The target is a type II toxin-antitoxin system mRNA interferase toxin of the RelE/StbE family, from Hyphomicrobiales.

Target sequence: MPTRTRTAVYPCATSGKSSALNISFTADALADLENIHGFISEHDRQSAQNTIARILQSIAMLEQFPLIGRPGRVRSTRELTIPGLPYFAVYRIASETEVDVIGVLHTRMIYPRQDH

Starting minibinder, the first parent sequence: MYERIIRRLARIIKRRINELVEEMQRQKGGRPSEEDIDEFLFLIYLLTALRRNGAVDVDEIAKRFGISKDEVEERIKMLLREALEEEEAA

Here is the predicted structure of the unmutated complex.
């Protein structure tokens, strides 16, 4: 079925088993990425773009290697250090097919979050 | 305020974000393109604004992403049109 044009519809594989996990982002994780980009882009838009790209590249590795992060400070989470940057991603393995990224934090930030 | 319209638009934006993430994952040998990152961040900013304020500040978005107000408005109109087409197809 790879002869289809790129459409908005994503077909499920007929074998039912994918070797790759889907990566999703929680609203908090998306807000974290927006904040990181906004903070950096106030003085250098290209640096902000590069930072987001490197974070997303690192997170993409979880598709095949969901256990590369260390056990997290919060129960049932894992933490993936972003190489060369002062950020880490917090994620959980939500199912056999899905990884949820629940945060992207600066290494000097207080974590777990306490401003609820 | 049109809460139902805002909720539907937010749902469309979330779906576009998920589709874009899947597309970026398929580019396994390379990093995401700048255009993909720009679209990703644009959609995130739009979703966040809708959730916090129930509204979007076109001027602020245009300034932040370095694009014209007309382009921002056109992108929002296309997302809204997509939502309306889905309602008609259901």
């Amino acid at each position: 079925m790879p002869t289809r044009t790129r459409t908005a519809v994503y077909p499920c594989a007929t074998s039912g088993k994918s070797s790759a996990l889907n990566i999703s982002f929680t609203a908090d994780a998306l807000a974290d990425l927006e904040n990181i980009h906004g903070f950096i882009s106030e003085h250098d838009r290209q640096s902000a773009q590069n930072t987001i790209a490197r974070i997303l590249q690192s997170i993409a590795m979880l598709e095949q290697f969901p256990l590369i992060g260390r056990p997290g400070r919060v129960r049932s989470t894992r933490e993936l250090t972003i190489p060369g940057l002062p950020y880490f991603a917090v994620y959980r393995i939500a199912s056999e097919t899905e990884v949820d990224v629940i945060g992207v934090l600066h290494t000097r930030m207080i974590y777990p979050r306490q401003d609820h | 305020m049109y809460e139902r319209i805002i909720r539907r638009l937010a749902r469309i934006i979330k779906r576009r974000i998920n589709e874009l993430v899947e597309e970026m994952q398929r580019q396994k040998g390379g990093r995401p393109s700048e255009e993909d990152i720009d679209e990703f961040l644009f959609l995130i900013y739009l979703l966040t604004a809708l959730r916090r304020n129930g509204a979007v500040d076109v001027d602020e978005i245009a300034k932040r992403f370095g694009i014209s107000k007309d382009e921002v408005e056109e992108r929002i109109k296309m997302l809204l049109r997509e939502a309306l087409e889905e309602e008609e197809a259901a």

All structures and outcomes here are model predictions, not experimental measurements.

## Mutant 1: Tyr45 to His

Q: Tyr45, in the binder's second helix, rests against target Glu34. Would changing Tyr45 to His disrupt binding?

A: No, it is predicted to enhance binding, and this mutant becomes the parent sequence. His45 keeps the contact and adds a hydrogen bond to target Glu34, probably because its ring nitrogen is well placed to meet the carboxylate. Elsewhere, binder Pro32 gains contact with target Ala53, while binder Leu41 loses target Ile52.

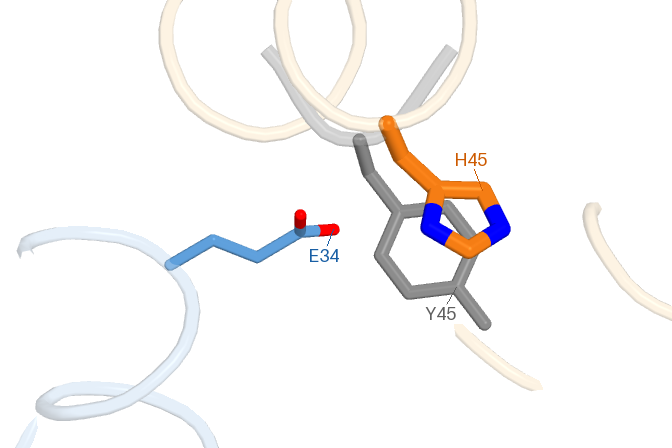
Tyr45 to His beside target Glu34, with the old side chain in gray, the new one in orange and target residues in blue. Dashes in these pictures mark polar contacts in a single prediction; the discussion ignores those that don't recur across predictions.

## Mutant 2: Arg64 to His

Q: Arg64, in the binder's third helix, only grazes target Arg45. Does Arg64 to His favour or disfavour binding?

A: It does neither in the prediction, so the parent sequence stays. His64 makes no lasting contact with the target, and there seems to have been little to lose here.

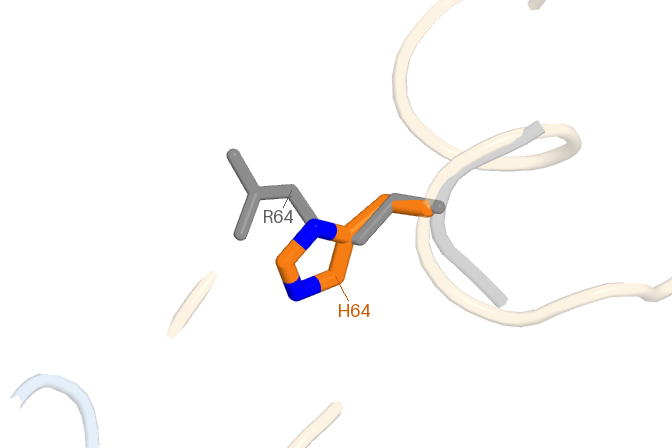
Arg64 to His, with no target residue near enough to be drawn.

## Mutant 3: Ile44 to Met

Q: Ile44, in the binder's second helix, lies against target Leu30 and Glu34. Would ordering Ile44 to Met give me a better binder than I have now?

A: No, the predicted binder is far worse, and the substitution is dropped. The model can no longer place the binder reliably. Methionine is also hydrophobic, but it is longer and unbranched, which suggests that shape matters at this site.

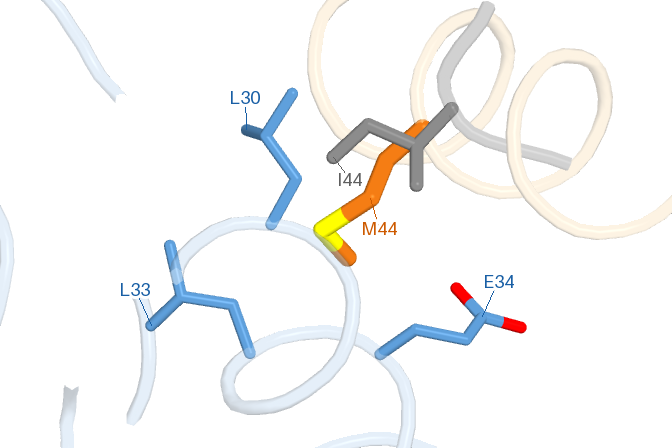
Ile44 to Met, with target Leu30, Leu33 and Glu34.

## Mutant 4: Gly29 to Pro

Q: Gly29, in the loop after the binder's first helix, makes a backbone hydrogen bond to target Gln57. Would Gly29 to Pro disrupt binding?

A: No, predicted binding looks undisturbed, and the parent sequence is kept. Pro29 has no stable target contact, so the bond appears dispensable. Binder Met24, Pro32 and Ile37 lose some contacts while Leu41 and Ile44 gain others, which may compensate.

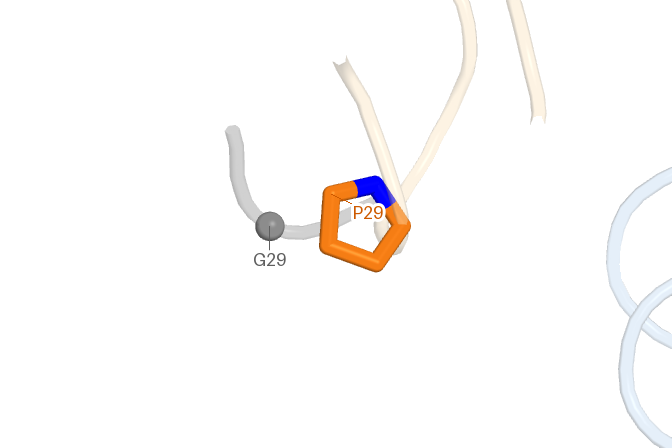
Gly29 to Pro, with the old binder overlaid on the new pose and no target residue within drawing range.

## Mutant 5: Glu34 to Leu

Q: The binder's own Glu34, early in its second helix, hydrogen-bonds to target Gln46. Does Glu34 to Leu help or hinder binding?

A: It is predicted to hinder binding and is not kept. Leu34 finds no steady partner. A hydrophobic side chain probably suits this polar patch of the target poorly.

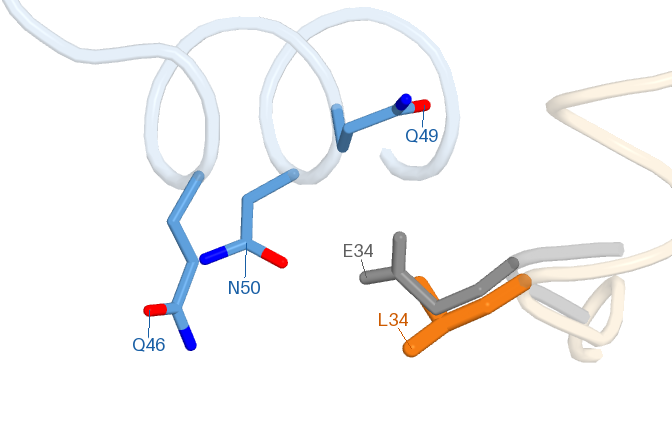
Binder Glu34 to Leu, with target Gln46, Gln49 and Asn50.

## Mutant 6: His45 to Arg

Q: Binder His45 touches and hydrogen-bonds to target Glu34. Would ordering His45 to Arg give me a better binder?

A: No, an equivalent binder is expected, so His45 stays. Arg45 keeps the contact and forms a salt bridge with target Glu34. Either side chain seems able to supply the polar partner that this carboxylate favours.

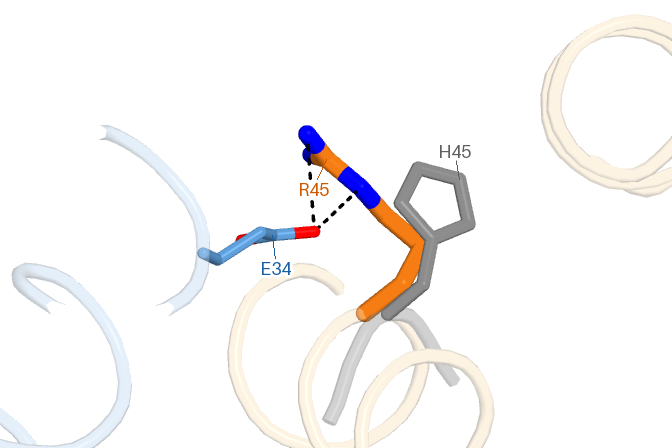
His45 to Arg, next to target Glu34.

## Mutant 7: Ile44 to Arg

Q: Would Ile44 to Arg, where the binder meets target Leu30 and Glu34, disrupt binding?

A: Yes, predicted binding is severely disrupted, and Ile44 remains. No dependable binding arrangement emerges. Arginine could in principle pair with target Glu34, but like methionine it is long and flexible, and it also brings charge up against Leu30. The site probably needs a compact hydrophobic shape.

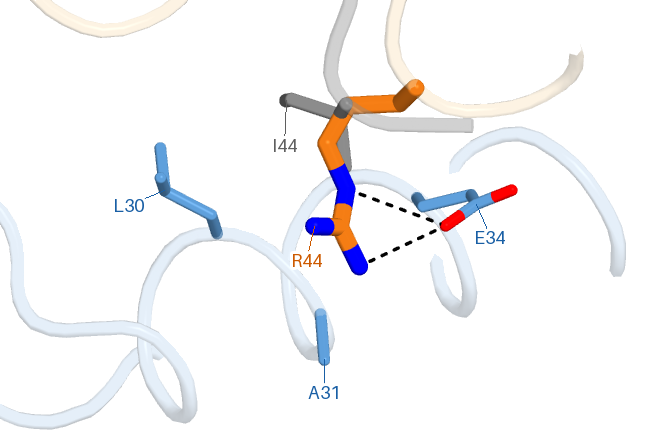
Ile44 to Arg, with target Leu30, Ala31 and Glu34.

## Mutant 8: Glu34 to Asn

Q: Binder Glu34 still has its hydrogen bond to target Gln46. Does Glu34 to Asn favour or disfavour binding?

A: Neither, according to the model, and the parent sequence is unchanged. Asn34 only brushes target Gln46 and Gln49. The hydrogen bond therefore looks optional, and leucine's cost may have come more from its hydrophobicity.

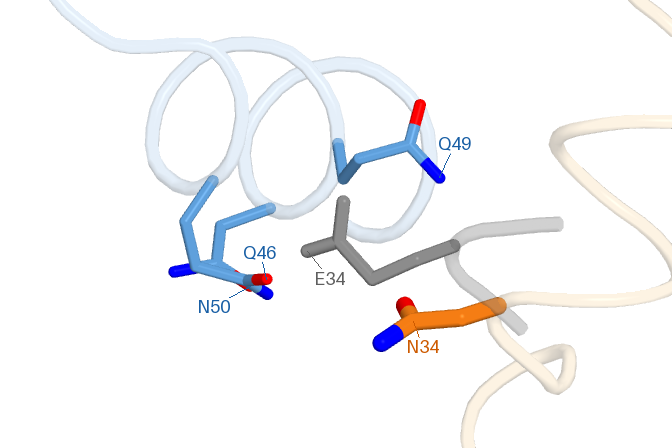
Binder Glu34 to Asn, with target Gln46, Gln49 and Asn50.

## Mutant 9: Glu34 to Arg

Q: Would ordering Glu34 to Arg, which reverses the charge of the binder residue bonded to target Gln46, give me a better binder?

A: No, a worse binder is predicted, so Glu34 stays. Arg34 makes only glancing contact with target Gln46 and Gln49. Binder Met24 and Pro32 lose target Leu56 and Ala53 respectively, although Leu41 regains target Ile52. Asparagine was tolerated with equally faint contacts, so arginine's bulk or its positive charge near target Arg45 may be the problem.

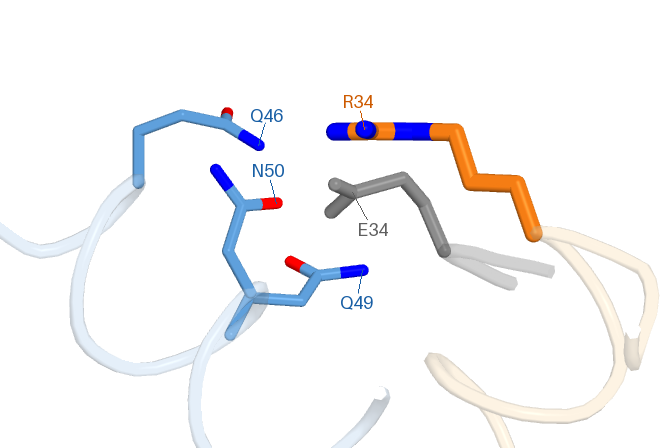
Binder Glu34 to Arg, with target Gln46, Gln49 and Asn50.

## Mutant 10: Ile17 to Val

Q: Ile17, in the binder's first helix, sits against target Leu30. Would Ile17 to Val disrupt binding?

A: No, binding looks undisturbed in the model, and the parent sequence stands. Val17 still reaches target Leu30, so a slightly smaller branched side chain seems sufficient. The binder shifts, trading contacts at its Met24, Pro32 and Ile37 for new ones at Leu41 and Ile44.

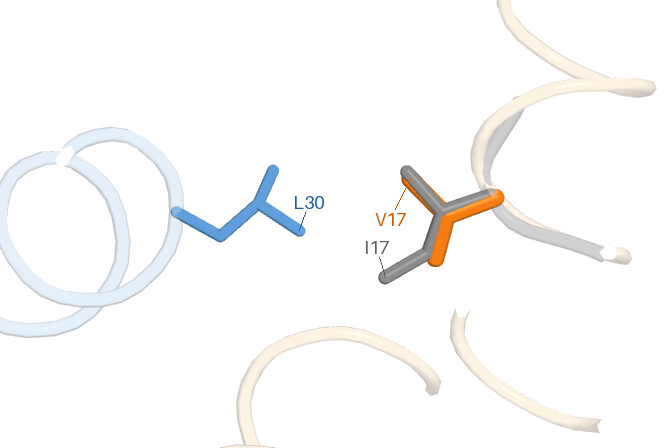
Ile17 to Val beside target Leu30, with the old binder overlaid on the new pose.

## Mutant 11: Gln25 to Leu

Q: Gln25, late in the binder's first helix, contacts Ile23 on a target strand. Does Gln25 to Leu favour or disfavour binding?

A: It is predicted to do neither and is not carried forward. Leu25 keeps target Ile23 and also reaches Leu56 and Ala60, while binder Glu34 gains a salt bridge to target Arg45. The added contacts do not explain the unchanged outcome.

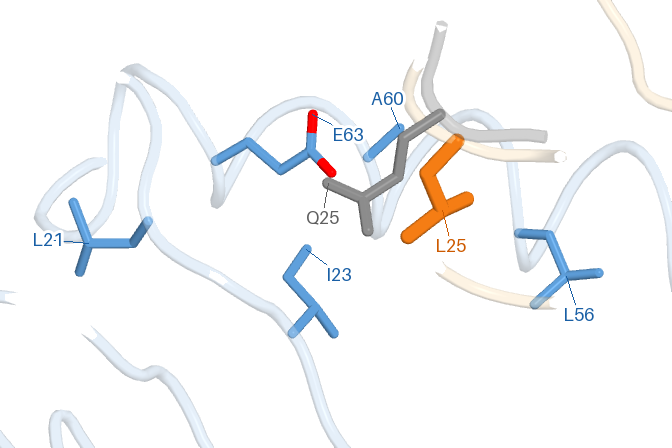
Gln25 to Leu, with target Leu21, Ile23, Leu56, Ala60 and Glu63.

## Mutant 12: Pro32 to Arg

Q: Pro32, in the loop before the binder's second helix, leans on target Ala53 and Leu56. Would ordering Pro32 to Arg give me a better binder?

A: No, the model expects a worse one, and Pro32 is retained. Arg32 makes no lasting target contact and the binder moves. Its Ile37 loses target Ile52, while its Gln25, Leu41 and Ile44 pick up contacts. A flexible, charged residue probably cannot match proline in stiffening the loop and covering this nonpolar surface.

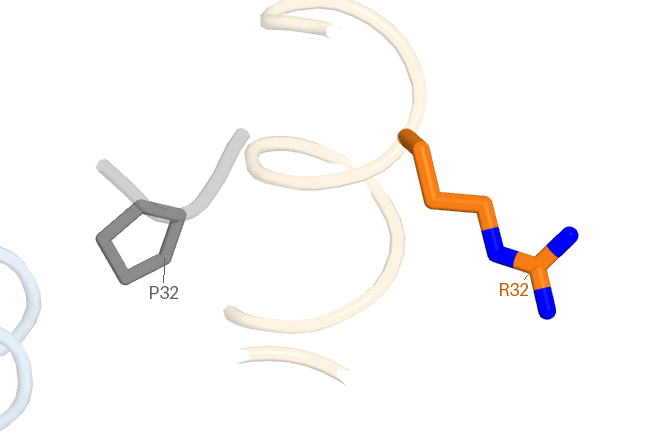
Pro32 to Arg, with the old binder overlaid on the new pose and no target residue close enough to show.

## Mutant 13: Gln25 to Phe

Q: Binder Gln25 contacts target Ile23. Would Gln25 to Phe disrupt binding?

A: No, it enhances predicted binding, and this mutant, which also carries His45, becomes the parent sequence. Binder Phe25 spans target Ile23, Leu56, Ile59, Ala60 and Glu63. Leucine reached only part of this mostly hydrophobic surface between strand and helix, so the broader aromatic ring probably fills it better.

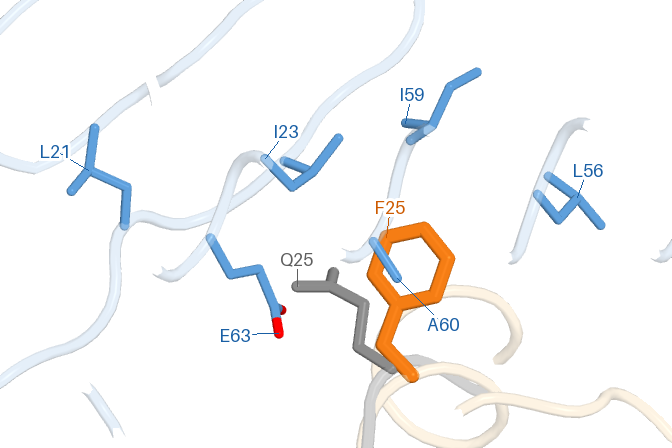
Gln25 to Phe, with target Leu21, Ile23, Leu56, Ile59, Ala60 and Glu63.

## Mutant 14: Glu86 to Ala

Q: Glu86, in the binder's fourth helix, has no regular contact with the target. Does Glu86 to Ala favour or disfavour binding?

A: It does neither in the model, so Glu86 stays. Ala86 is likewise out of contact, which probably explains the tolerance. Binder Phe25 gains a contact with the target's own Phe25, without evident benefit.

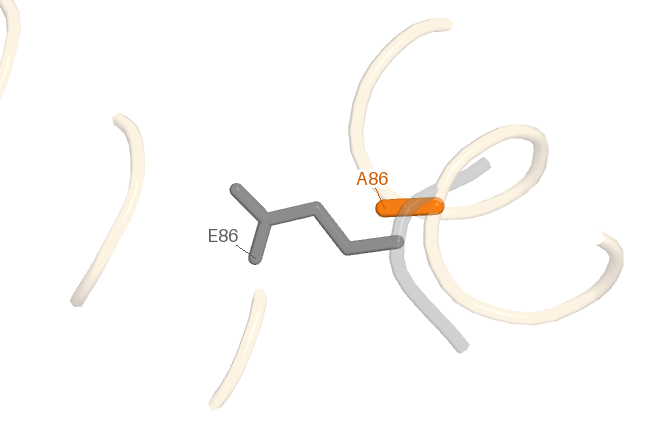
Glu86 to Ala, with no target residue near enough to be drawn.

## Mutant 15: Ile37 to Arg

Q: Ile37, in the binder's second helix, nestles against target Gln49, Ile52 and Ala53. Would ordering Ile37 to Arg give me a better binder?

A: No, a far worse binder is predicted, and the substitution is discarded. The model cannot settle on a trustworthy placement. A long, charged side chain is probably hard to accommodate where isoleucine fits against the target helix.

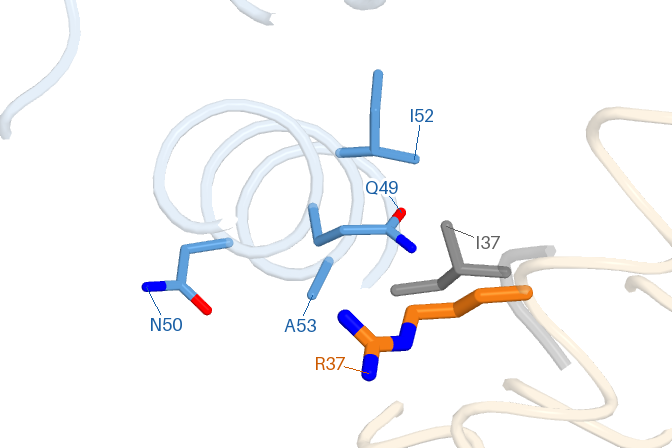
Ile37 to Arg, with the mutant overlaid on the parent's pose beside target Gln49, Asn50, Ile52 and Ala53.

## Mutant 16: Ile44 to Val

Q: Binder Ile44 continues to rest on target Leu30 and Glu34. Would Ile44 to Val disrupt binding?

A: Yes, predicted binding weakens, though less than with methionine or arginine, and Ile44 is kept. Val44 touches the same target residues, while binder Pro32 loses target Ala53. Valine preserves the branching but is a carbon short, so it probably fills the site less snugly.

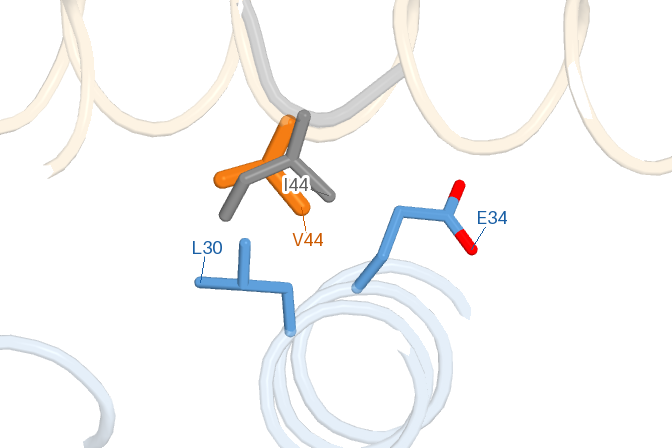
Ile44 to Val, with target Leu30 and Glu34.

## Mutant 17: Met24 to Ala

Q: Met24, in the binder's first helix, touches target Leu56. Does Met24 to Ala favour or disfavour binding?

A: It strongly disfavours binding in the prediction and is not adopted. Ala24 has no stable target contact, binder Phe25 loses target Ile59, and binder Pro32 loses target Ala53. Mutants 4 and 10 lost the contact between Met24 and Leu56 without harm, so methionine's bulk may matter more for supporting neighbouring binder residues.

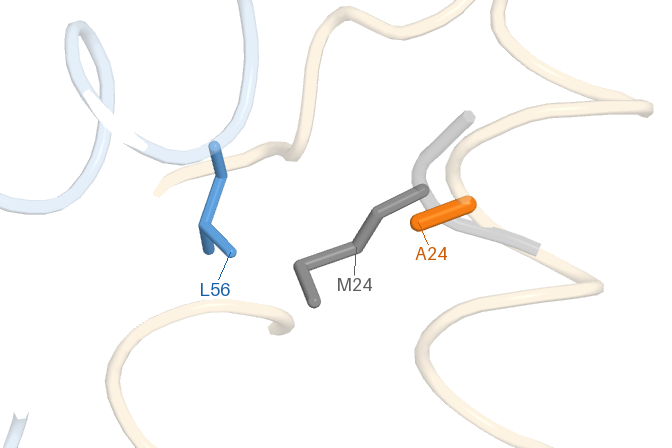
Met24 to Ala, near target Leu56.

## Mutant 18: Phe40 to Val

Q: Phe40, midway along the binder's second helix, sits among target Leu30, Leu33 and Leu56. Would ordering Phe40 to Val give me a better binder?

A: No, the expected binder is far worse, so Phe40 stays. Val40 makes no sustained target contact and the binder shifts. Its Met24 loses target Leu56, and its Phe25 loses target Ile59 and Glu63. The ring probably anchors the interface by bridging the target's helices, a gap valine is too short to span.

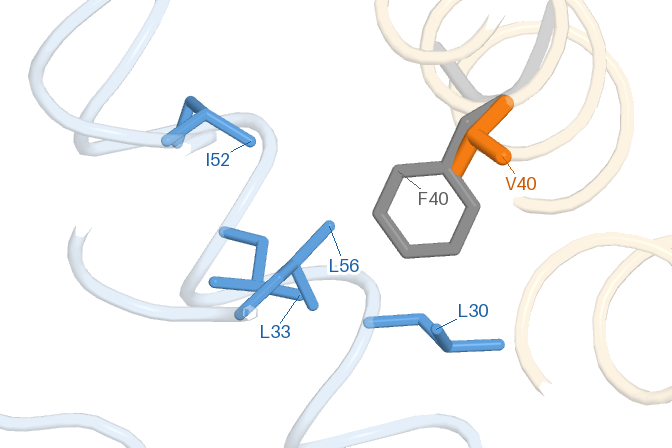
Phe40 to Val, with target Leu30, Leu33, Ile52 and Leu56.

## Mutant 19: Thr48 to Val

Q: Thr48, in the binder's second helix, hydrogen-bonds to target Glu34. Would Thr48 to Val disrupt binding?

A: No, it is predicted to enhance binding, and this mutant becomes the parent sequence. Val48 gives up the hydrogen bond and lies against target Ala31 and Glu34. The binder shifts: its Phe25 reaches target Phe25 and its Glu34 and Leu41 engage target Gln49, while its Met24, Pro32 and Ile37 shed contacts. Swapping a hydroxyl for a methyl probably suits target Ala31, and binder His45 still provides a polar partner for target Glu34.

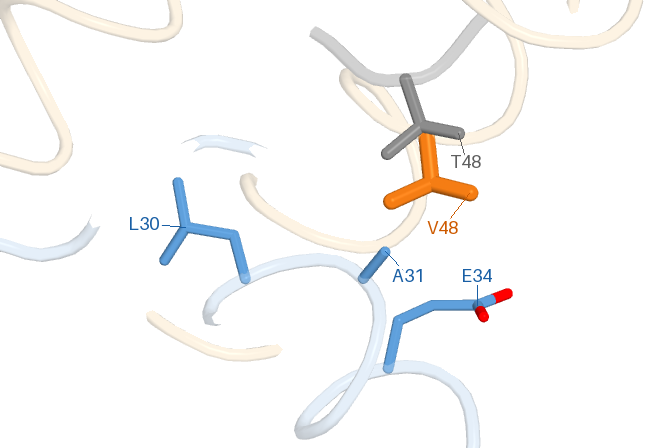
Thr48 to Val, with target Leu30, Ala31 and Glu34.

## What this target wants from a binder

The best design combines Gln25 to Phe, Tyr45 to His and Thr48 to Val. It is predicted to bind far better than the starting minibinder, and its interface is modelled with confidence.

Final sequence: MYERIIRRLARIIKRRINELVEEMFRQKGGRPSEEDIDEFLFLIHLLVALRRNGAVDVDEIAKRFGISKDEVEERIKMLLREALEEEEAA

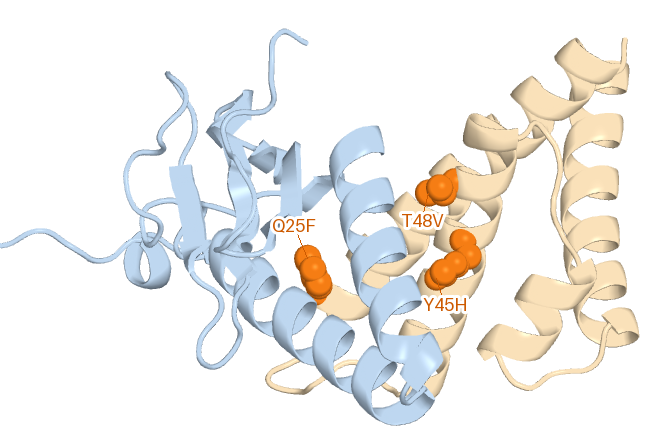
The whole final complex, with the target in pale blue, the binder in pale orange and the side chains that differ from the start as orange spheres.

The predictions favour a hydrophobic centre with closely matched shapes, carried mainly by the binder's second helix. Binder Phe40 supplies a large ring among target Leu30, Leu33, Ile52 and Leu56. Binder Ile37 lies against target Gln49 and Ala53, and binder Ile44, now against target Leu33 and Glu34, outperforms every replacement tried. Binder position 48 prefers valine to threonine beside target Ala31.

On the binder's first helix, the predictions favour an aromatic ring at position 25 to cover the surface from target Ile23 to Ile59 and Ala60, with the bulk of Met24 next to it. Position 17 accepts isoleucine or valine against target Leu30, and the loop prefers proline to arginine at position 32.

At the polar edges, binder position 45 does well with histidine or arginine facing target Glu34, and binder position 34 with glutamate or asparagine near target Gln46 and Gln49. Binder Asp38 also hydrogen-bonds to target Gln49, though it was never varied. Binder positions 29, 64 and 86 tolerated the substitutions tried, but Arg64 contacts target His37, Gly38, Ser41 and Arg45 in the final model, so its tolerance may no longer hold.

The predictions argue against shrinking binder Met24, Phe40 or Ile44, against long, flexible side chains at positions 37 and 44, and against leucine or arginine at position 34.